The target is a STAS/SEC14 domain-containing protein from the bacterial family Hymenobacteraceae, and the sequence used here may be one domain of it. Its site is a largely hydrophobic surface of helices, loops and a few strands, with scattered polar and charged residues.

Target sequence: MHPTPHLQQVFKDDLISIQIDKDLSLLYVEWFKHPQSSEFREVYQRLADIILGSQVKYWLSDARAIHYLELGDQNWIIKEMAPLLKQSKLLKFARLITKEGMEMMDVVRLYDQLEHNPELVVKTKFELFNNSEDALEWLLADE

The starting design is a three-helix minibinder of 78 residues: SEEEEKKRLVKEVKETAAKIFEIQERAEDGAKPTEEDYKEFNEALDKLAVVGYAALAAGAAVEIAEPIFKVAIGLAFH

Backbone model:
Amino acid sequence: MHPTPHLQQVFKDDLISIQIDKDLSLLYVEWFKHPQSSEFREVYQRLADIILGSQVKYWLSDARAIHYLELGDQNWIIKEMAPLLKQSKLLKFARLITKEGMEMMDVVRLYDQLEHNPELVVKTKFELFNNSEDALEWLLADE
Amino acid sequence: SEEEEKKRLVKEVKETAAKIFEIQERAEDGAKPTEEDYKEFNEALDKLAVVGYAALAAGAAVEIAEPIFKVAIGLAFH
Repeated sequence: MHPTPHLQQVFKDDLISIQIDKDLSLLYVEWFKHPQSSEFREVYQRLADIILGSQVKYWLSDARAIHYLELGDQNWIIKEMAPLLKQSKLLKFARLITKEGMEMMDVVRLYDQLEHNPELVVKTKFELFNNSEDALEWLLADE
Repeated sequence: SEEEEKKRLVKEVKETAAKIFEIQERAEDGAKPTEEDYKEFNEALDKLAVVGYAALAAGAAVEIAEPIFKVAIGLAFH
């Protein structure tokens, strides 16, 4: 069981919605369709600003509408997100993906199983789910 | 020996991750990825998972953490 979020909309267009529950420290992002690379990068720059400005601890990304991540976007996101995660208060990131996407995520699961490394610079844990209820249960569990 | 196997697995993890990073970097620098690039990338990801879990089982979590973290970020954030 988890508390029921009371989300306030921060941004919405035909591609994405961004909502925050400040009391739960929860960022909720829902993708409505697959982005082009320029759209993806603009969204992530906006999200970086929100994450640093709002100091959220928990992020749920409903990315089930995203079919694949372009290879160049993967390189870009590595460069953008590593320093962001170090600066942020983000403790948990959950992504909703389809069953078809789950096969490609074995490396994400491997990272999640690595023991705490004192030389690892990020505190954020990553998990993948196929439904929002399981993701919210994990994100909002009492630690 | 167990230590030699651990070192071999760590080397394979780092080499496989470096291949993934090279493919990703080529795509970002303006060359449009081909279907062969995606095939090569997916094969490298599959190998990385296999050797990474083997390296973890061999006690190499510390040695593989950085490359696995970087690949994981590229896959996880949408």

The structures and binding effects that follow are a model's predictions, not measurements. Each round makes substitutions in the binder and compares the variant with the baseline, the best design so far.

What do Tyr53Arg and Phe77Met do together? Result: predicted affinity is about unchanged. On helix 2, Arg53 trades tyrosine's packing and backbone hydrogen bond with target Leu110 for hydrogen bonds to target Gln113 and the Asp106 backbone. In the binder's tail, Met77 keeps most of phenylalanine's hydrophobic partners, including target Trp59, Phe93 and Phe126. Neither substitution is kept.

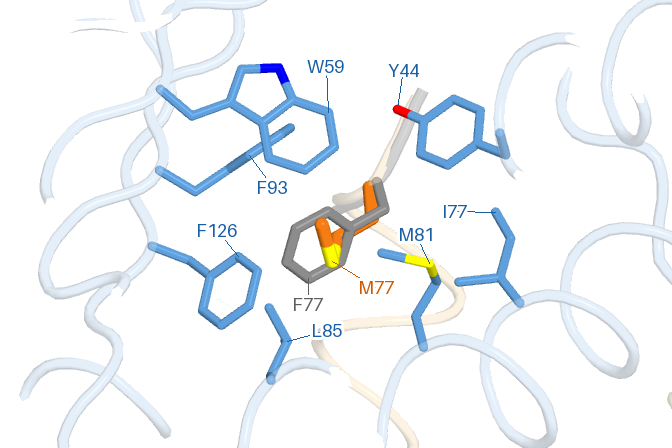
Phe77Met near target Trp59, Phe93 and Phe126, with the old side chain gray, the new one orange and target residues blue. Throughout, dashed lines are the polar contacts of just the one model drawn; the text goes by what most predictions agree on, which may be fewer bonds.

How does Tyr38Asp, on helix 2, fare? Result: it scores level with the baseline. Tyrosine hydrogen bonds to target Glu70 and packs against Leu71, while aspartate makes no lasting contact. A new salt bridge between binder Asp29 and target Arg41 may help offset the loss.

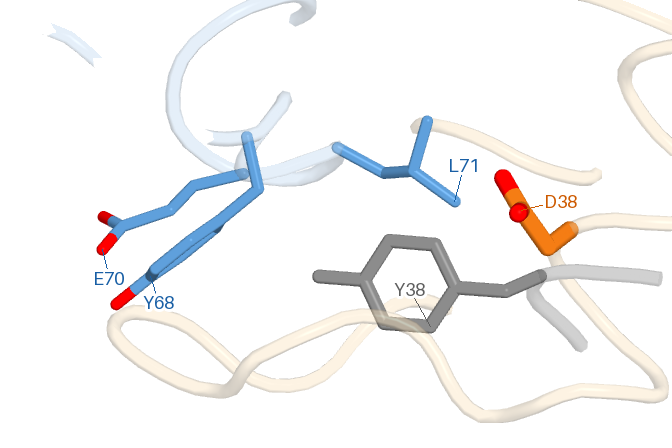
Tyr38Asp beside target Tyr68, Glu70 and Leu71.

What about Leu48Arg with Ala76Val? Result: the variant is predicted to bind more weakly. Arg48, on helix 2, gives up leucine's packing on target Val107. In the tail, Val76 keeps the backbone hydrogen bond to target Arg95 and adds contacts with Met104, Val107 and Phe126. A charge near hydrophobic surface or crowding by valine could be responsible, and both are dropped.

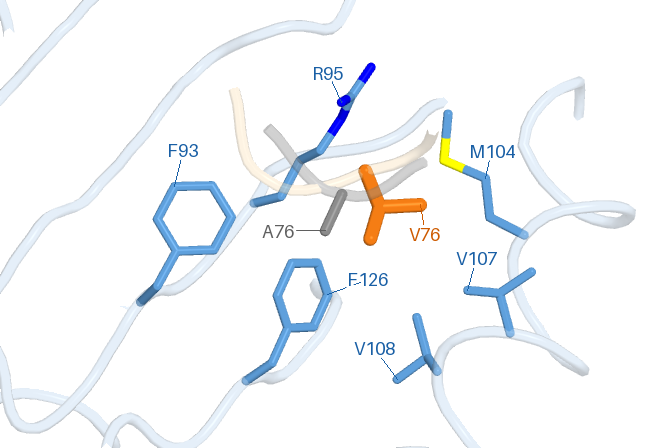
Ala76Val among target Arg95, Met104, Val107 and Phe126.

And Leu48Ala on its own? Result: predicted affinity holds steady. Alanine also loses the contact with target Val107, so that packing appears dispensable, and its loss alone probably does not explain the previous round.

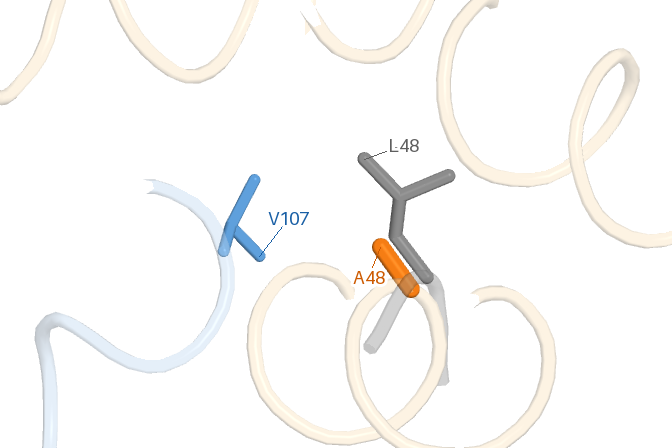
Leu48Ala next to target Val107.

What happens with Glu25Ile and Asp37Pro? Result: the pair scores far below the baseline, and the model cannot place the binder reliably. Binder Glu25 and Asp37 only graze target Asn75 and Leu71, respectively, so lost contacts explain little. Proline may disturb helix 2, though its effect cannot be separated from isoleucine's.

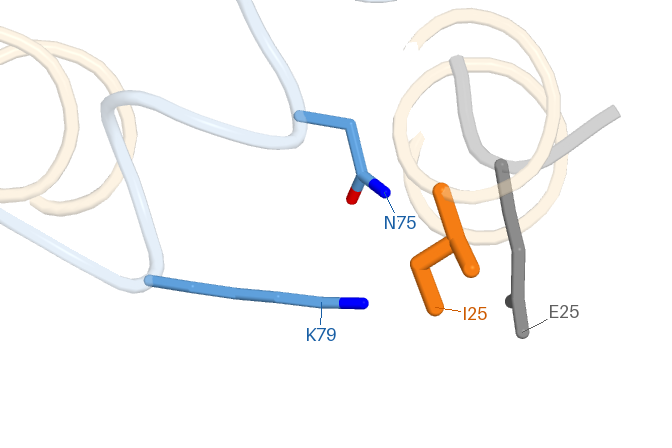
Glu25Ile, overlaid on the baseline pose, near target Asn75 and Lys79.

How do Leu75Tyr and Ala76Asp work out? Result: predicted affinity is much lower, with no trustworthy pose. Where helix 3 meets the tail, both original residues hydrogen bond through their backbones to target Arg95, and binder Leu75 packs on target Val108. A bulky ring, a partly buried charge or both may be hard to accommodate here.

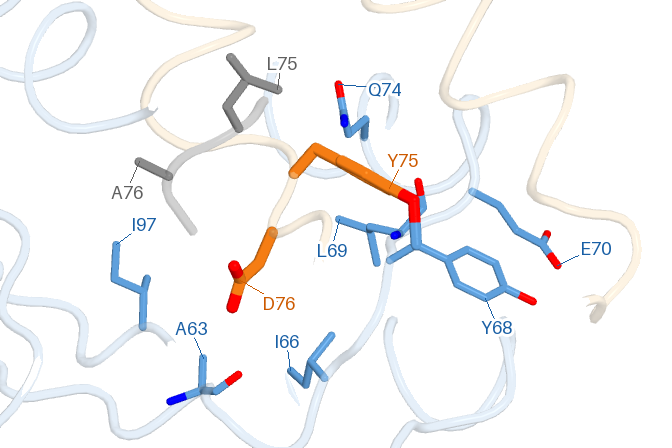
Leu75Tyr and Ala76Asp, shown with target Ile66, Tyr68, Leu69 and Gln74.

What does Ile68Arg do on helix 3? Result: the design is predicted to bind far more weakly, and its placement becomes uncertain. Isoleucine rests against target Leu110, Tyr111 and Leu114. Arginine would bring a charge into this hydrophobic patch, probably losing water without gaining a partner.

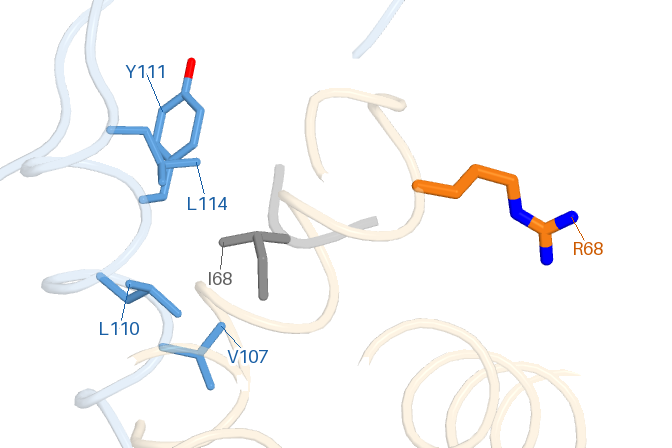
Ile68Arg, overlaid on the baseline pose, with target Val107, Leu110, Tyr111 and Leu114.

How does Glu28Met, on helix 1, compare? Result: it scores about the same as the baseline. Glutamate forms salt bridges with target Arg41 and Lys79, hydrogen bonds to Asn75 and touches Gly72 and Trp76. Methionine retains only packing on target Asn75. The salt bridges may be worth little because water competes for the charges.

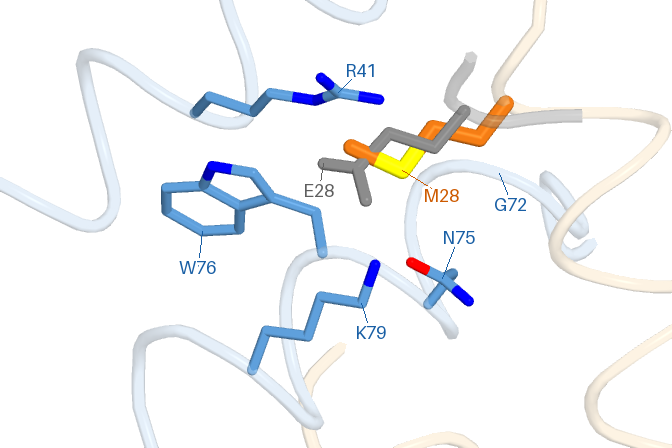
Glu28Met with target Arg41, Asn75, Trp76 and Lys79.

What about the branched side chain of Glu28Ile? Result: predicted affinity again stays level. Isoleucine likewise keeps only the packing on target Asn75, reinforcing the idea that this position does not need a charge. Glu28 stays in the baseline.

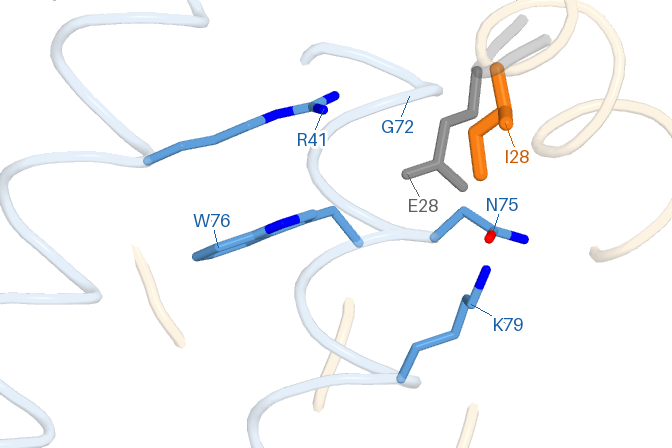
Glu28Ile with target Arg41, Asn75, Trp76 and Lys79.

What follows from Phe77Gln? Result: it scores far below the baseline, with no dependable binding pose. The binder's phenylalanine fills a pocket lined by target Tyr44, Trp59, Met81, Leu85, Phe93 and Phe126. Glutamine's polar amide is probably a poor match for such oily walls.

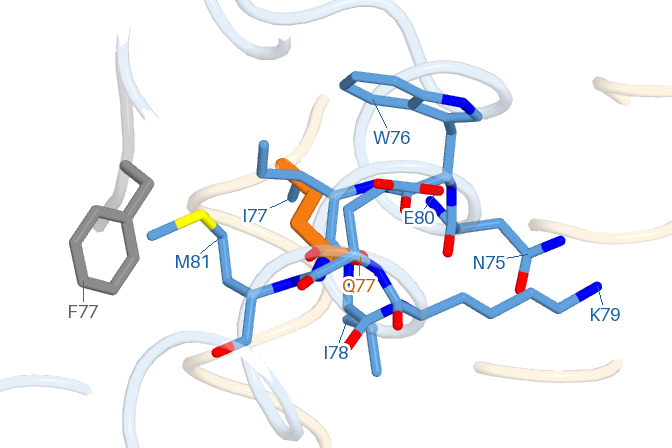
Phe77Gln, overlaid on the baseline pose, with target Trp76, Ile77, Ile78 and Met81.

How do Phe41His and Gly52Leu perform on helix 2? Result: predicted affinity hardly moves. His41 keeps phenylalanine's contact with target Leu71 but not Gln74. Leu52 packs on target Leu110, which glycine scarcely reaches, while binder Tyr53 loses its hydrogen bond to that residue's backbone. Gains and losses may cancel, and the baseline stands.

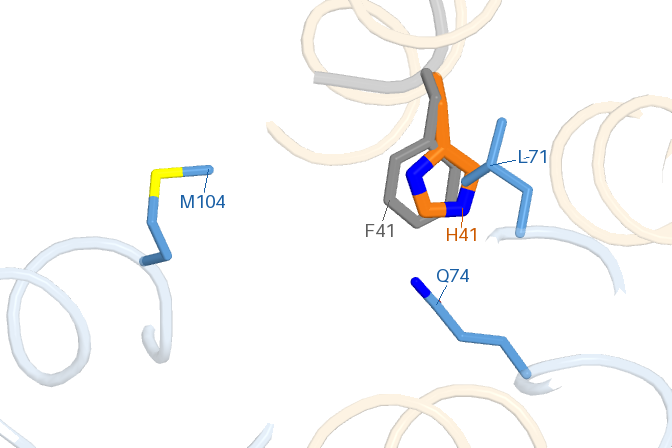
Phe41His near target Leu71, Gln74 and Met104.

What is the effect of Gln24Lys on helix 1? Result: predicted affinity is lower. Like glutamine, lysine hydrogen bonds to target Gln74 and packs on Gln74 and Asn75, and it also reaches Leu71. The contacts do not explain the drop, though a charge may be costly in this spot.

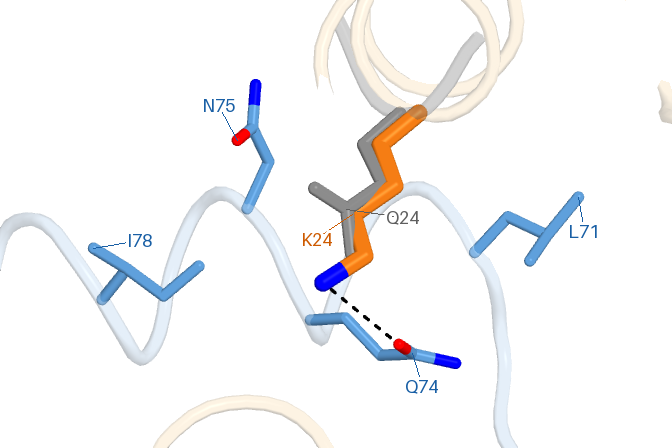
Gln24Lys with target Leu71, Gln74, Asn75 and Ile78.

And Gln24Leu? Result: the variant is predicted to bind much more tightly and becomes the baseline. Leucine gives up the hydrogen bond to target Gln74 and packs on Leu71, Gln74 and Asn75. Lysine touches the same residues, so the benefit likely comes from covering them with an uncharged, hydrophobic side chain. Next door, binder Glu25 gains a hydrogen bond to target Asn75.

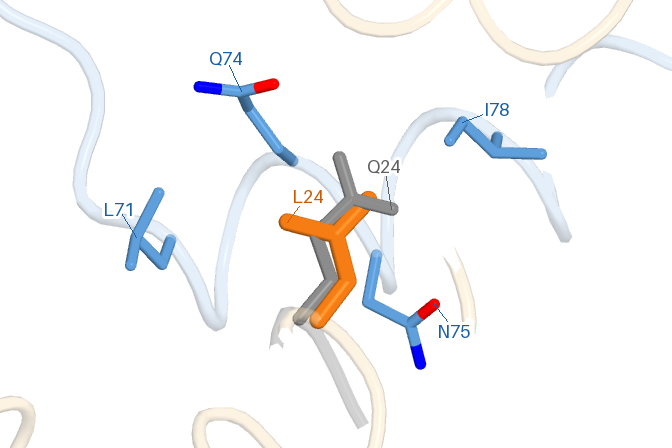
Gln24Leu with target Leu71, Gln74, Asn75 and Ile78.

What do Phe41Ala and Leu75Val do together? Result: the pair scores far below the Leu24 baseline. Ala41 loses phenylalanine's packing on target Leu71 and Gln74. Val75 still touches target Val108 and adds Met104, but loses Val107 and the backbone hydrogen bond to Arg95. Both side chains shrink, and valine suits a helix less well than leucine, so either could contribute.

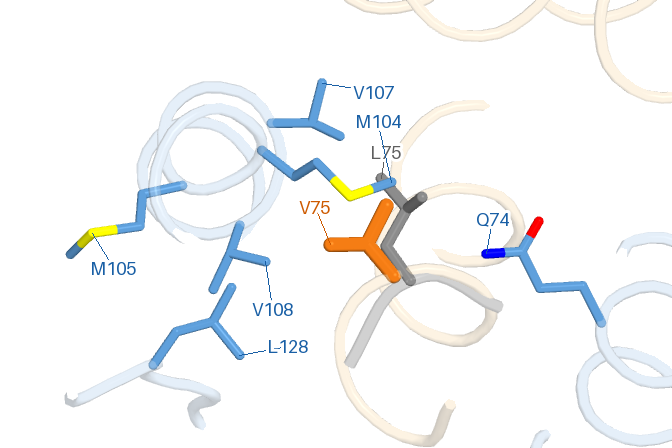
Leu75Val near target Met104, Val107 and Val108.

How does Phe77Met fare alone? Result: predicted affinity is lower. Methionine stays in the pocket but loses target Tyr44, and binder His78 loses a hydrogen bond to target Arg95. A flexible chain may fill this space less well than a ring. The neutral first round included Tyr53Arg and lacked Leu24, and either difference could have masked a cost.

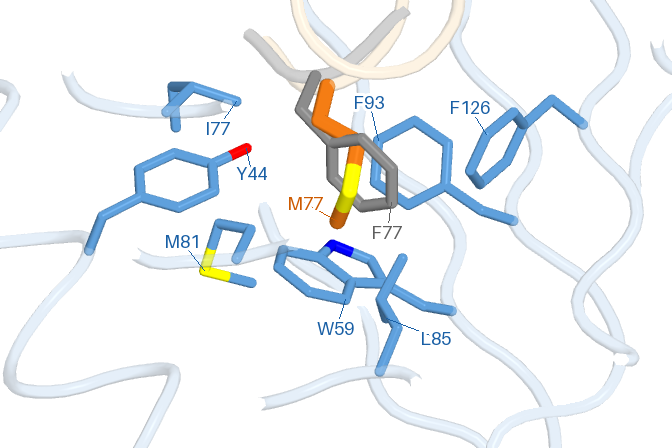
Phe77Met among target Tyr44, Trp59, Met81, Phe93 and Phe126.

What about Leu56Ile with Phe77Gln? Result: the design is predicted to bind far more weakly, and no reliable pose emerges. On helix 2, the original Leu56 packs on target Leu110, Gln113 and Leu114. Since Phe77Gln alone had the same effect earlier, the polar residue in the pocket is the likely cause, and we learn little about Ile56.

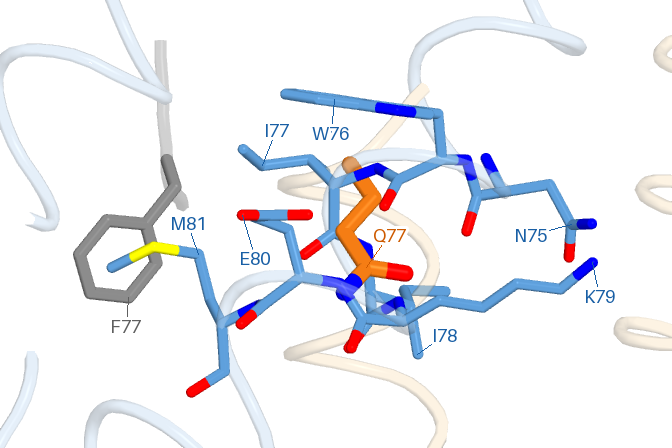
Phe77Gln, overlaid on the baseline pose, with target Trp76, Ile77, Ile78 and Met81.

How does Ile73Arg, on helix 3, turn out? Result: it scores below the baseline. Isoleucine nestles against target Ile78, Met81, Ala82, Leu85 and Phe126. Of these, arginine keeps only Leu85, while adding packing and a hydrogen bond with target Tyr111. That apparently does not repay the lost hydrophobic contact.

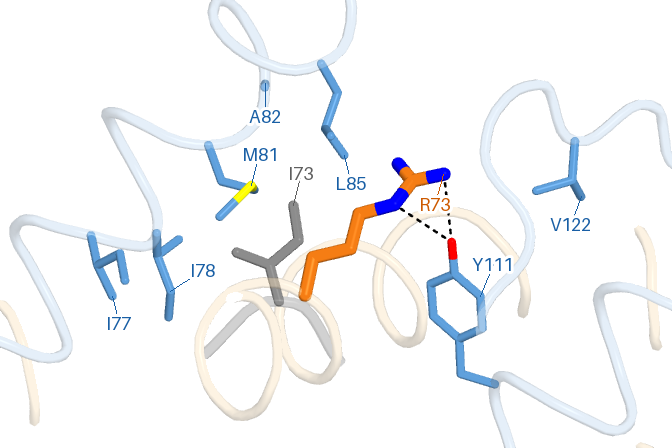
Ile73Arg with target Ile78, Met81, Ala82, Leu85 and Tyr111.

What happens with Asn42Phe and His78Phe? Result: predicted affinity is higher, and both are carried forward. On helix 2, asparagine only brushes target Met104, whereas Phe42 packs on Met104 and Tyr68. At the binder's tip, Phe78 loses histidine's side-chain hydrogen bond to target Arg95. It keeps the packing on target Ile66, Leu69 and Arg95, and extends it to Trp31, Phe40, Tyr44, Ala63 and Ile77. Both rings plausibly bury more hydrophobic surface, but neither is tested alone.

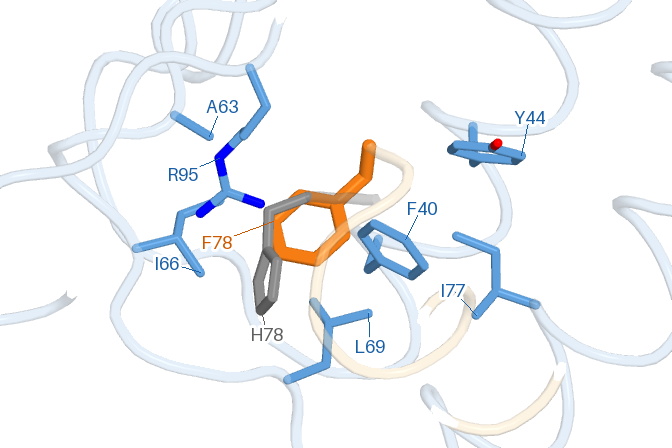
His78Phe among target Phe40, Tyr44, Ile66, Leu69, Ile77 and Arg95.

The best design overall carries Gln24Leu, Asn42Phe and His78Phe. It is predicted to bind much more tightly than the starting design, with a confidently modelled interface.

Final sequence: SEEEEKKRLVKEVKETAAKIFEILERAEDGAKPTEEDYKEFFEALDKLAVVGYAALAAGAAVEIAEPIFKVAIGLAFF

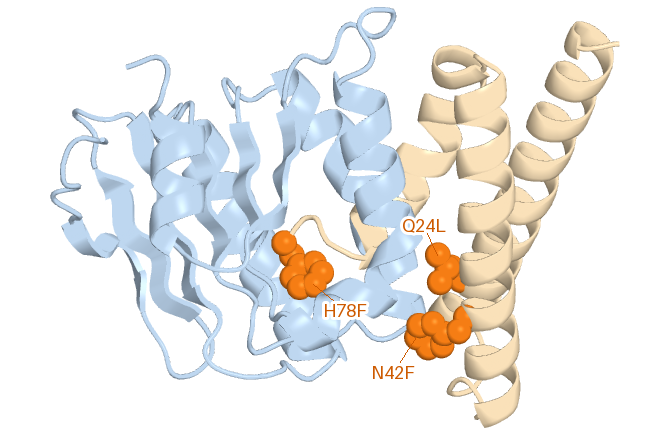
The final complex, with the target pale blue, the binder pale orange and the side chains that differ from the start as orange spheres.

So what does this target want from a binder? The predictions favor hydrophobic anchors on helix 3 and the tail. Binder position 77 does best with phenylalanine in the pocket by target Met81, Phe93 and Phe126. Isoleucine suits binder position 68, against target Leu110, Tyr111 and Leu114, and position 73, against target Ile78 and Met81. On helix 1, leucine is favored at position 24, covering target Leu71, Gln74 and Asn75. Phenylalanines at binder positions 42 and 78 are favored as a pair, reaching target Tyr68 and Met104 and the pocket by Trp31 and Phe40, respectively.

The predictions disfavor lysine at binder position 24, arginine at 68 or 73, and glutamine at 77, where methionine is at best neutral. Binder Leu75 and Ala76, which sit by target Arg95 and Val108, are safest left alone, as is proline-free helix 2, though that evidence comes only from paired substitutions. Binder positions 28, 38 and 48 tolerate losing contacts. Overall, the model rewards well-fitted hydrophobic side chains here more than side-chain hydrogen bonds or salt bridges.